# Mutating a nanobody against a mycobacterial ANTAR domain

The target is an ANTAR domain-containing protein from Mycobacteriaceae, and the sequence used may be just one domain of it. The site is a mostly helical surface with a short connecting loop. The binder is a 121-residue nanobody, numbered sequentially rather than by an antibody scheme.

Target sequence: MAEEIRQLQRALETRDVIGQAKGMLMERFDIDAAAAFDLQVRLSQTLSTPLAEPAHKLIQIDHPNR

Starting nanobody: QVQLVESGGGLVQAGGSLRLSCAASGFSVIYQYMHWYRQAPGKEREWVAAIEPLSDDTHYADSVKGRFTISRDNAKNTVYLQMNSLKPEDTAVYYCNVDPPDDDDPDATYWGQGTQVTVSA

A model of the two together, with the target as the first chain:
């Protein structure tokens, strides 16, 4: 029960961060949502990091709360 | 322990279909981004598809869009890749991948051993 709630909360946070980075990329590079998600995946693959890692860095570099 | 086991690969003629399975253990697939990747001999590993946690939202590489479908069966804790209209360029080892499923190792990514798909002309 407590572990399942923690997994759910982490899943929601991860989706939120990736969604925020997607919106930022769409605005900054004038690209659609599919291209923005693809870019995040390409960064994750290139850096050999989980998908959420480049999303966190993109948000921090550009502006918090975007 | 986190484990991913791919199956369903094989030899198929161009235009054919295959369904790959990724059986997961040690975590629940509904709470994670689940991915399929592929690697052809002498090439870099290429992302193919993803399914989002807690939803049926899916994402595909341009090279497979419209031909491949990623899906999830939460009761079996399994992710699938339905591959239709296969082409020789789809020939590769296909890997299932999950980002870190627990807090103890937040930077870890997990891969299965892969399943070979060979598409003959």
């Amino acid at each position: 029960m407590a572990e399942e709630i923690r997994q759910l909360q982490r899943a929601l946070e991860t989706r939120d961060v990736i969604g925020q980075a997607k919106g930022m990329l769409m605005e900054r590079f004038d690209i659609d949502a599919a291209a923005a998600f693809d870019l995040q995946v390409r960064l994750s693959q290139t850096l050999s990091t989980p998908l959420a890692e480049p999303a966190h860095k993109l948000i921090q570099i550009d502006h918090p709360n975007r | 322990q986190v484990q991913l086991v791919e199956s369903g690969g094989g030899l198929v003629q161009a235009g054919g279909s295959l369904r790959l399975s990724c059986a997961a253990s040690g975590f629940s697939v509904i709470y994670q981004y689940m991915h399929w990747y592929r690697q052809a001999p002498g090439k870099e590993r290429e992302w193919v598809a993803a399914i989002e946690p807690l939803s049926d939202d899916t994402h595909y590489a341009d090279s497979v869009k419209g031909r491949f479908t990623i899906s999830r069966d939460n009761a079996k804790n399994t992710v699938y890749l339905q591959m239709n209209s296969l082409k020789p360029e789809d020939t590769a080892v296909y890997y299932c991948n999950v980002d870190p499923p627990d807090d103890d190792d937040p930077d870890a990514t997990y891969w299965g051993q892969g399943t070979q798909v060979t598409v003959s002309a």

At the start, the binder's CDR1 and CDR2 cover the target's first helix from Gln7 to Ile18. CDR2 and the framework meet target Phe37, Val41 and Gln45, while CDR3 reaches target Arg10, Pro50 and Leu51.

All structures and binding changes here come from a computational model judging predicted interfaces, not from measurement. Each step mutates the running best and is compared with it.

## Step 1: H59W, P100D, T109I

From what the model says, H59W, P100D and T109I together likely enhance binding. In CDR2, His59 touches only target Phe37, whereas the larger Trp59 also covers Lys22, Ala33 and Ala34. In CDR3, Asp100 trades packing on target Pro50 for a salt bridge and backbone hydrogen bond with Arg10. Ile109 extends its contact from target Pro50 to Ser48 and Thr49. Broader nonpolar coverage plausibly helps, and all three carry forward.

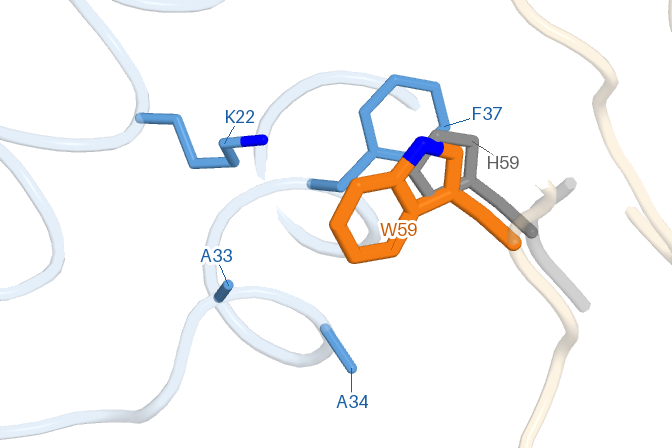
H59W beside target Lys22, Ala33, Ala34 and Phe37, with the old side chain gray, the new one orange and target residues blue. The close-ups each come from a single predicted structure, whose polar contacts are dashed; the discussion ignores those that don't recur across predictions.

## Step 2: L54E, D99H

Should L54E and D99H be made, predicted recognition of the target will deteriorate sharply. Before the change, Leu54 in CDR2 rests on target Leu8, Ala11 and Leu12, and Asp99 in CDR3 hydrogen-bonds to the backbone of target Leu51. The variant cannot be placed reliably, so its contacts offer no explanation. The pair is dropped.

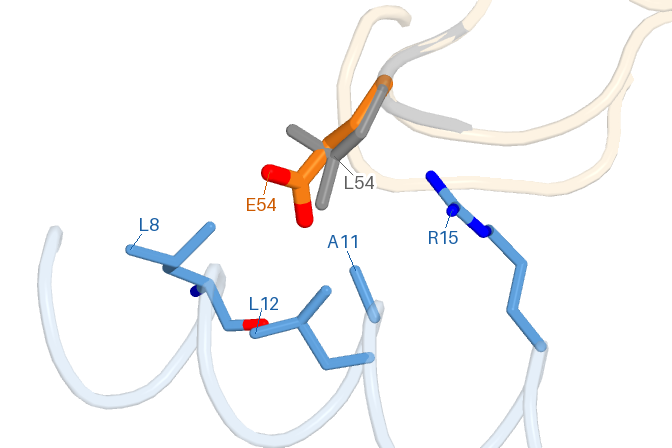
L54E laid onto the earlier design's pose, near target Leu8, Ala11, Leu12 and Arg15.

## Step 3: H35I, D102K, P106F

For H35I, D102K and P106F, the predicted direction of binding is upward. Ile35 in CDR1, like the histidine, only grazes target Val41 and Leu51, though it suits them better chemically. Lys102 brushes target Arg10, and Phe106 finds no lasting partner. The gain may be indirect: binder Trp47 adds a hydrogen bond to target Asp38, and binder Glu52 meets target Arg15. This becomes the running best.

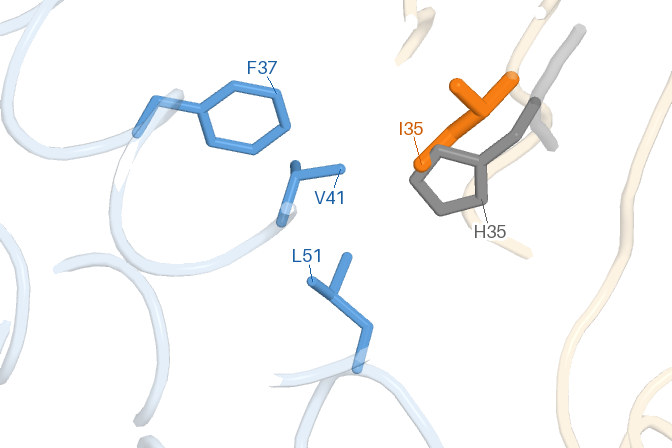
H35I with target Phe37, Val41 and Leu51.

## Step 4: Y31G, D99E, K102R

Y31G, D99E and K102R are expected to weaken binding greatly. Tyr31 in CDR1 lies across target Gln7, Leu8 and Ala11, while glycine scarcely reaches Ala11. Glu99 keeps the bond to target Leu51, and Arg102 gains a salt bridge with target Glu3. Lost packing along the first helix may outweigh that gain. None is kept.

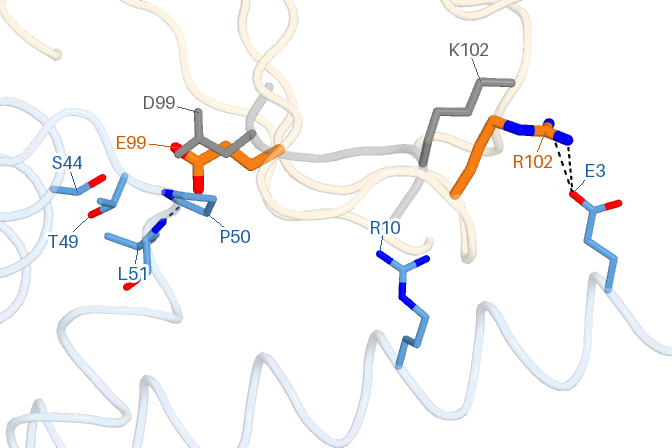
D99E and K102R with target Glu3, Arg10, Pro50 and Leu51.

## Step 5: Y31H, D107Q

The bottom line on Y31H and D107Q is predicted binding essentially unaffected. His31 holds target Gln7 and Ala11 but lets go of Leu8. Gln107 in CDR3 stays on target Pro50 and adds a hydrogen bond to Glu53. A smaller ring may suffice, or the changes may cancel. The running best stands.

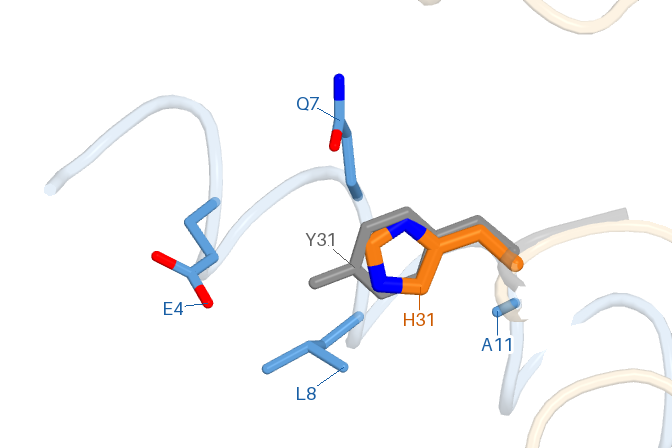
Y31H with target Gln7, Leu8 and Ala11.

## Step 6: E52Y, D99L, I109N

From what the model says, E52Y, D99L and I109N likely diminish binding severely. They replace residues touching target Arg15, Pro50 and Thr49, respectively. Leucine's side chain cannot hydrogen-bond to the target's Leu51 backbone, but with no dependable pose the cause stays open. The set is discarded.

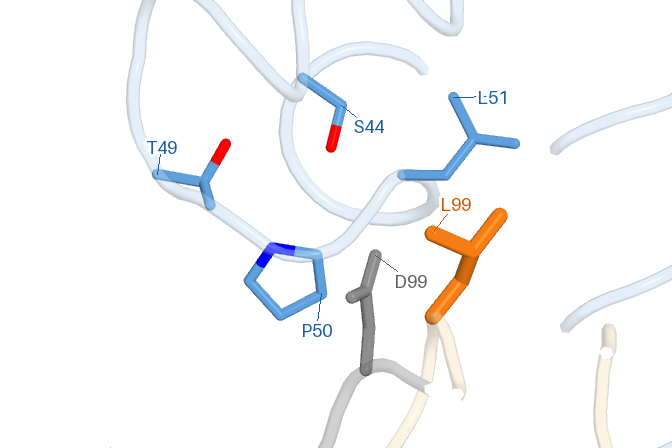
D99L with target Ser44, Thr49, Pro50 and Leu51.

## Step 7: L54E, D99H

Should L54E and D99H be made on the current running best, predicted recognition will fall steeply. This time there is a pose. Glu54 retains target Leu8 and gains a backbone hydrogen bond with Arg15, but loses Ala11 and Leu12. His99 keeps the bond to target Leu51 and adds packing there. These modest shifts do not explain so large a drop, and the pair is set aside.

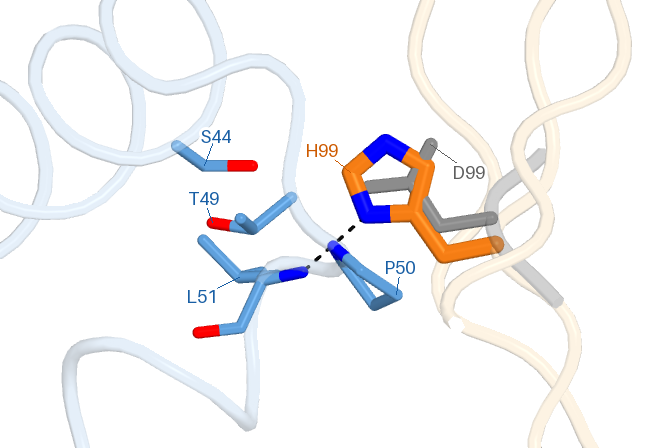
D99H with target Ser44, Thr49, Pro50 and Leu51.

## Step 8: Y33N, I35M, L54E

For Y33N, I35M and L54E, the predicted direction is sharply downward. Tyr33 in CDR1 spans target Thr14, Arg15, Ile18, Phe37 and Leu51, a surface asparagine is probably too small to cover. No reliable pose emerges to test that idea or separate it from the changes to Ile35 and Leu54. Nothing carries forward.

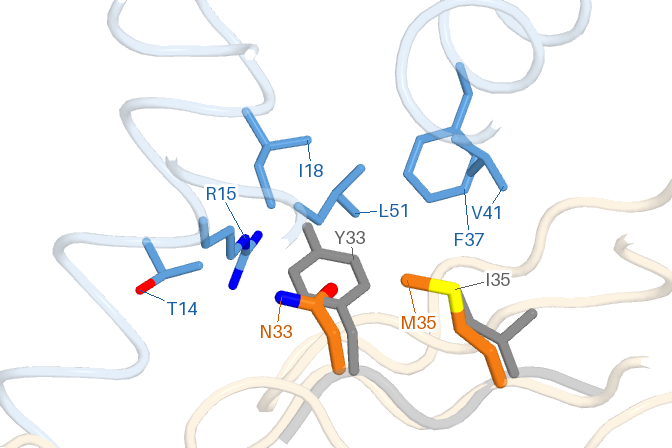
Y33N and I35M with target Thr14, Arg15, Ile18, Phe37, Val41 and Leu51.

## Step 9: D99H, D100P

D99H and D100P are expected to improve binding. His99 preserves the hydrogen bond to the target's Leu51 backbone and packs on both Pro50 and Leu51. The restored Pro100 gives up the salt bridge to target Arg10 but stays on Pro50. Binder Ile35 now settles against target Val41 and Leu51, and binder Pro101 against target Arg10.

Since His99 also appears in steps 2 and 7, its value seems to depend on context, perhaps on proline stiffening CDR3. Both mutations enter the running best.

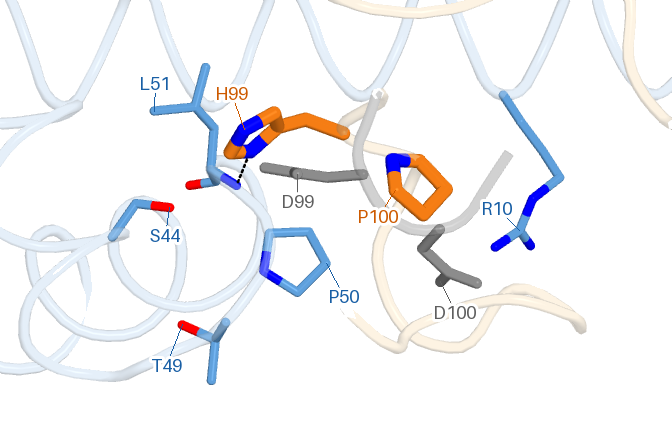
D99H and D100P with target Arg10, Pro50 and Leu51.

## Step 10: S28Y, Y31H, Y33N

The bottom line on S28Y, Y31H and Y33N is much poorer predicted binding. Tyr28 loses serine's faint contact with target Gln7. His31 only skims target Gln7 and Ala11, and Asn33 only skims Thr14, Ile18 and Leu51. Binder Pro53 also loses its backbone bond to target Arg15. Since His31 is tolerated in step 5, losing Tyr33 is a plausible cause. The set is dropped.

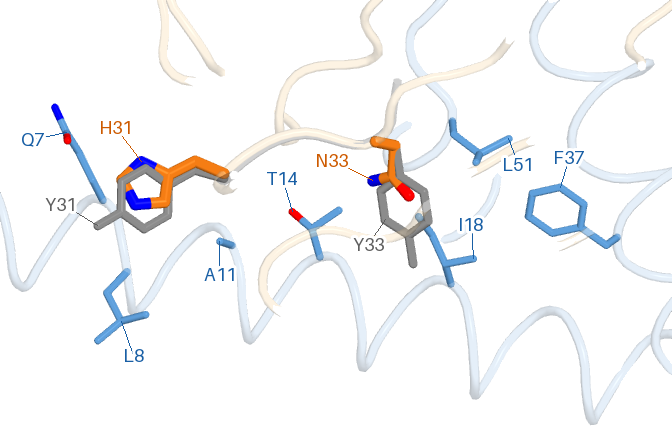
Y33N and Y31H with target Gln7, Ala11, Thr14, Ile18 and Leu51.

## Step 11: K102N, I109N

From what the model says, K102N and I109N likely diminish binding substantially. In the running best, Lys102 packs on target His56 and makes a backbone hydrogen bond with Arg10, and Asn102 keeps neither firmly. Asn109 holds target Ser48 but releases Thr49 and Pro50. These small polar side chains seem to loosen CDR3 in two places, and neither is retained.

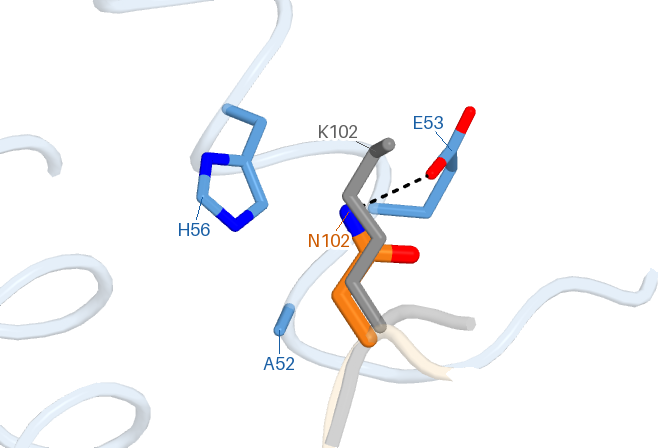
K102N with target Ala52, Glu53 and His56.

## Step 12: Y31I, I35F, I109Q

Should Y31I, I35F and I109Q be made, predicted recognition will deteriorate markedly. Ile31 reaches only target Gln7, leaving Leu8 and Ala11, and Gln109 comes away from the target's Ser48 to Pro50 loop. Phe35 adds target Phe37 to Val41 and Leu51, apparently too little to compensate. The running best is unchanged.

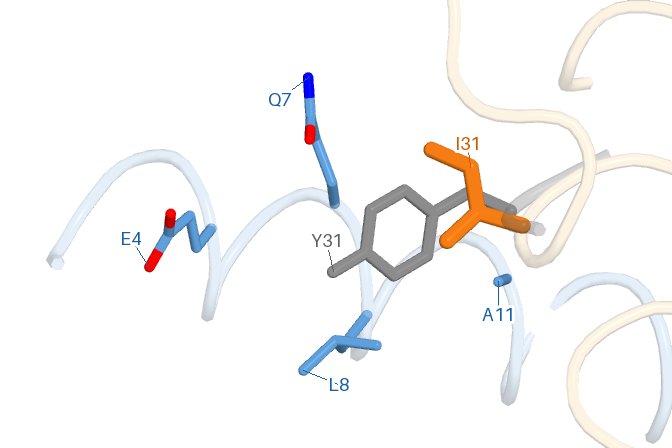
Y31I with target Gln7, Leu8 and Ala11.

## Step 13: S28Y, A50L, P100F

For S28Y, A50L and P100F, the predicted direction is steeply downward. Tyr28 picks up target Glu4 and Gln7, but Phe100 hardly reaches target Pro50. Leu50 in CDR2 touches target Phe37, as alanine does, while binder Trp47 loses that contact and binder Ile35 loses target Val41 and Leu51. Extra bulk may be prying this patch apart. None is kept.

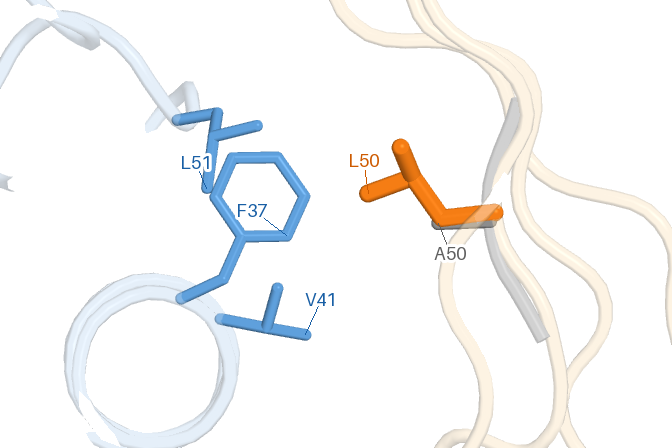
A50L with target Phe37, Val41 and Leu51.

## Step 14: S28T, L54E

S28T and L54E are expected to leave binding about as it is. Thr28, like serine, just brushes target Gln7. Glu54 again exchanges target Ala11 and Leu12 for a backbone hydrogen bond with Arg15. Glutamate therefore looks tolerable here, which cautions against blaming it alone for earlier losses. The running best keeps Ser28 and Leu54.

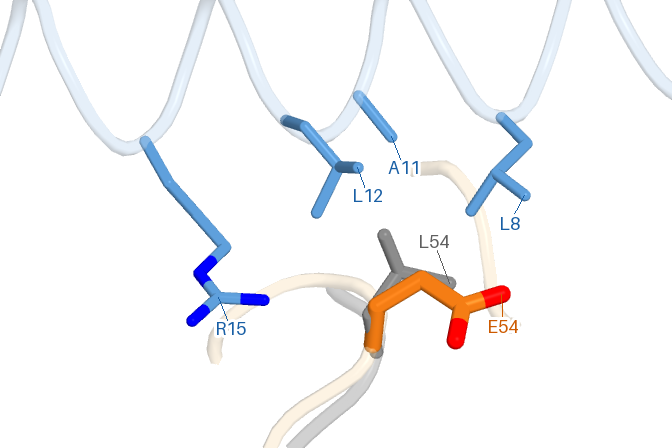
L54E with target Leu8, Ala11, Leu12 and Arg15.

## Step 15: Y31F, I35P

The bottom line on Y31F and I35P is far poorer predicted binding, with no trustworthy pose. Phe31 removes only a hydroxyl from the ring on the target's first helix. Pro35 replaces the isoleucine on target Val41 and Leu51 and could distort the binder's strand, making it the likelier suspect. Both are dropped.

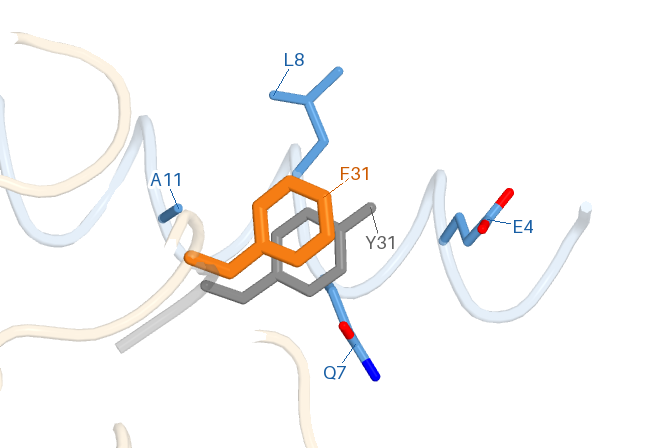
Y31F with target Gln7, Leu8 and Ala11.

## Step 16: Y31I, H99N

From what the model says, Y31I and H99N likely diminish binding a great deal. Asn99 keeps histidine's contacts and adds a hydrogen bond to target Ser44. Ile31 again holds only target Gln7, while binder Tyr33 loses target Thr14 and binder Pro53 loses target Ala11. A weaker hold on the first helix is the more plausible cause. The pair is discarded.

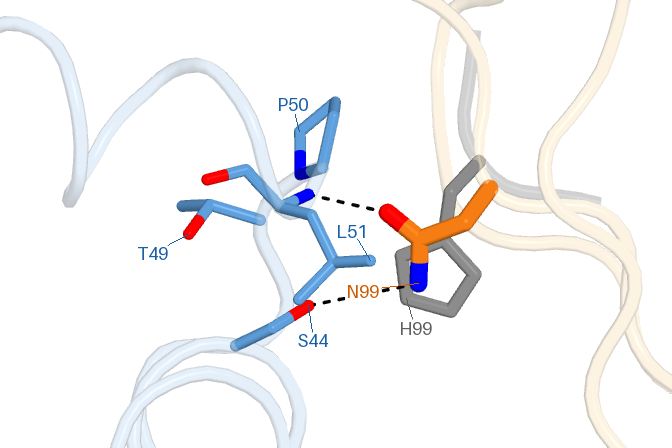
H99N with target Ser44, Pro50 and Leu51.

## Step 17: Y31V, W59H, P100D

Should Y31V, W59H and P100D be made, predicted recognition will drop sharply. Val31 touches only target Ala11, and His59 shrinks back to target Phe37. Asp100 regains the salt bridge to target Arg10 but leaves Pro50, and binder His99 loses its bond to target Leu51. One ion pair apparently cannot replace so much contact. The running best stands.

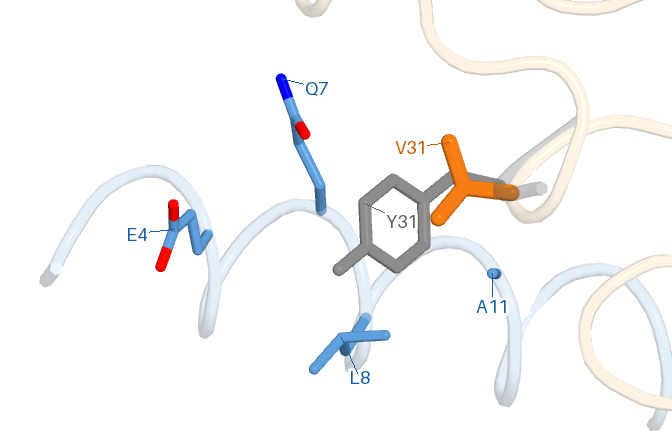
Y31V with target Gln7, Leu8 and Ala11.

## Step 18: Y33F, P53R, S55G

For Y33F, P53R and S55G, the predicted direction is strongly downward. Tyr33 loses its hydroxyl, and Ser55 has only a marginal contact with target Arg15 to lose. Replacing Pro53, which sits on target Ala11 and Arg15, with a long cation could cause crowding and repulsion, though no firm pose confirms it. The set is dropped.

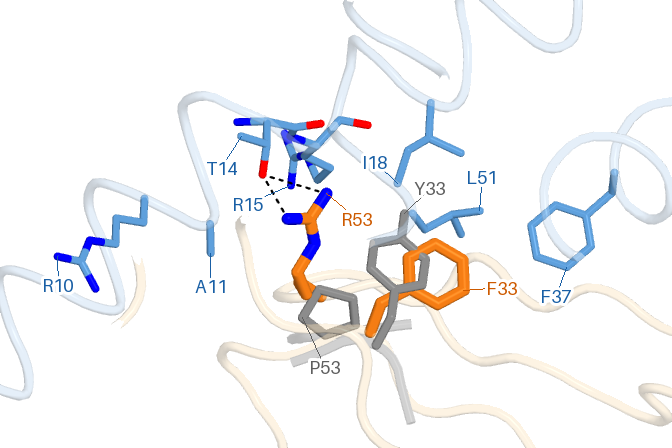
P53R and Y33F with target Ala11, Thr14, Arg15, Ile18 and Leu51.

## Step 19: L54R, P100V, I109V

L54R, P100V and I109V are expected to weaken binding greatly. Arg54 would bring positive charge near target Arg15, and the valines alter two residues resting on target Pro50. The complex cannot be modelled with certainty, so the cause is unresolved. None carries forward.

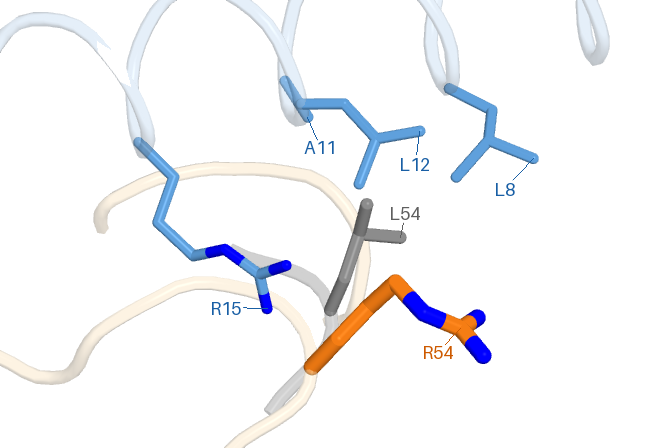
L54R with target Leu8, Ala11, Leu12 and Arg15.

## The final design

The overall best comes from step 9 and differs from the start by H35I, H59W, D99H, D102K, P106F and T109I. Its interface is modelled with confidence, and its predicted binding is far better than the starting design's.

Final nanobody: QVQLVESGGGLVQAGGSLRLSCAASGFSVIYQYMIWYRQAPGKEREWVAAIEPLSDDTWYADSVKGRFTISRDNAKNTVYLQMNSLKPEDTAVYYCNVHPPKDDDFDAIYWGQGTQVTVSA

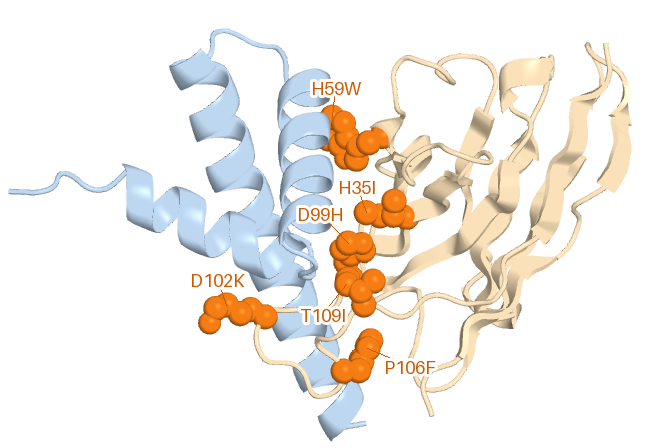
The whole final complex, with the target pale blue, the binder pale orange and side chains that differ from the start as orange spheres.

## What this target wants

Mutations are always tested in groups, so individual preferences are inferences. Along the target's first helix, the predictions favor rings at binder positions 31 and 33, preferably tyrosines, with compact Pro53 beside them. Position 54 accepts leucine or, in one setting, glutamate.

Around target Phe37, Val41 and Leu51, they favor nonpolar side chains of fitting size: binder Ile35, Trp47, a small Ala50 and a broad Trp59. At the target's Ser48 to Pro50 loop, they favor binder Ile109 and His99 paired with Pro100, with position 99 hydrogen-bonding to the backbone of target Leu51. The long Lys102 reaches target His56.

The predictions argue against glycine or branched aliphatic residues at binder position 31, asparagine at 33, proline at 35, added bulk at 50 or 100, arginine at 53 or 54, and polar amides at 109. Above all, they favor keeping broad packing over trading it for a lone salt bridge or hydrogen bond.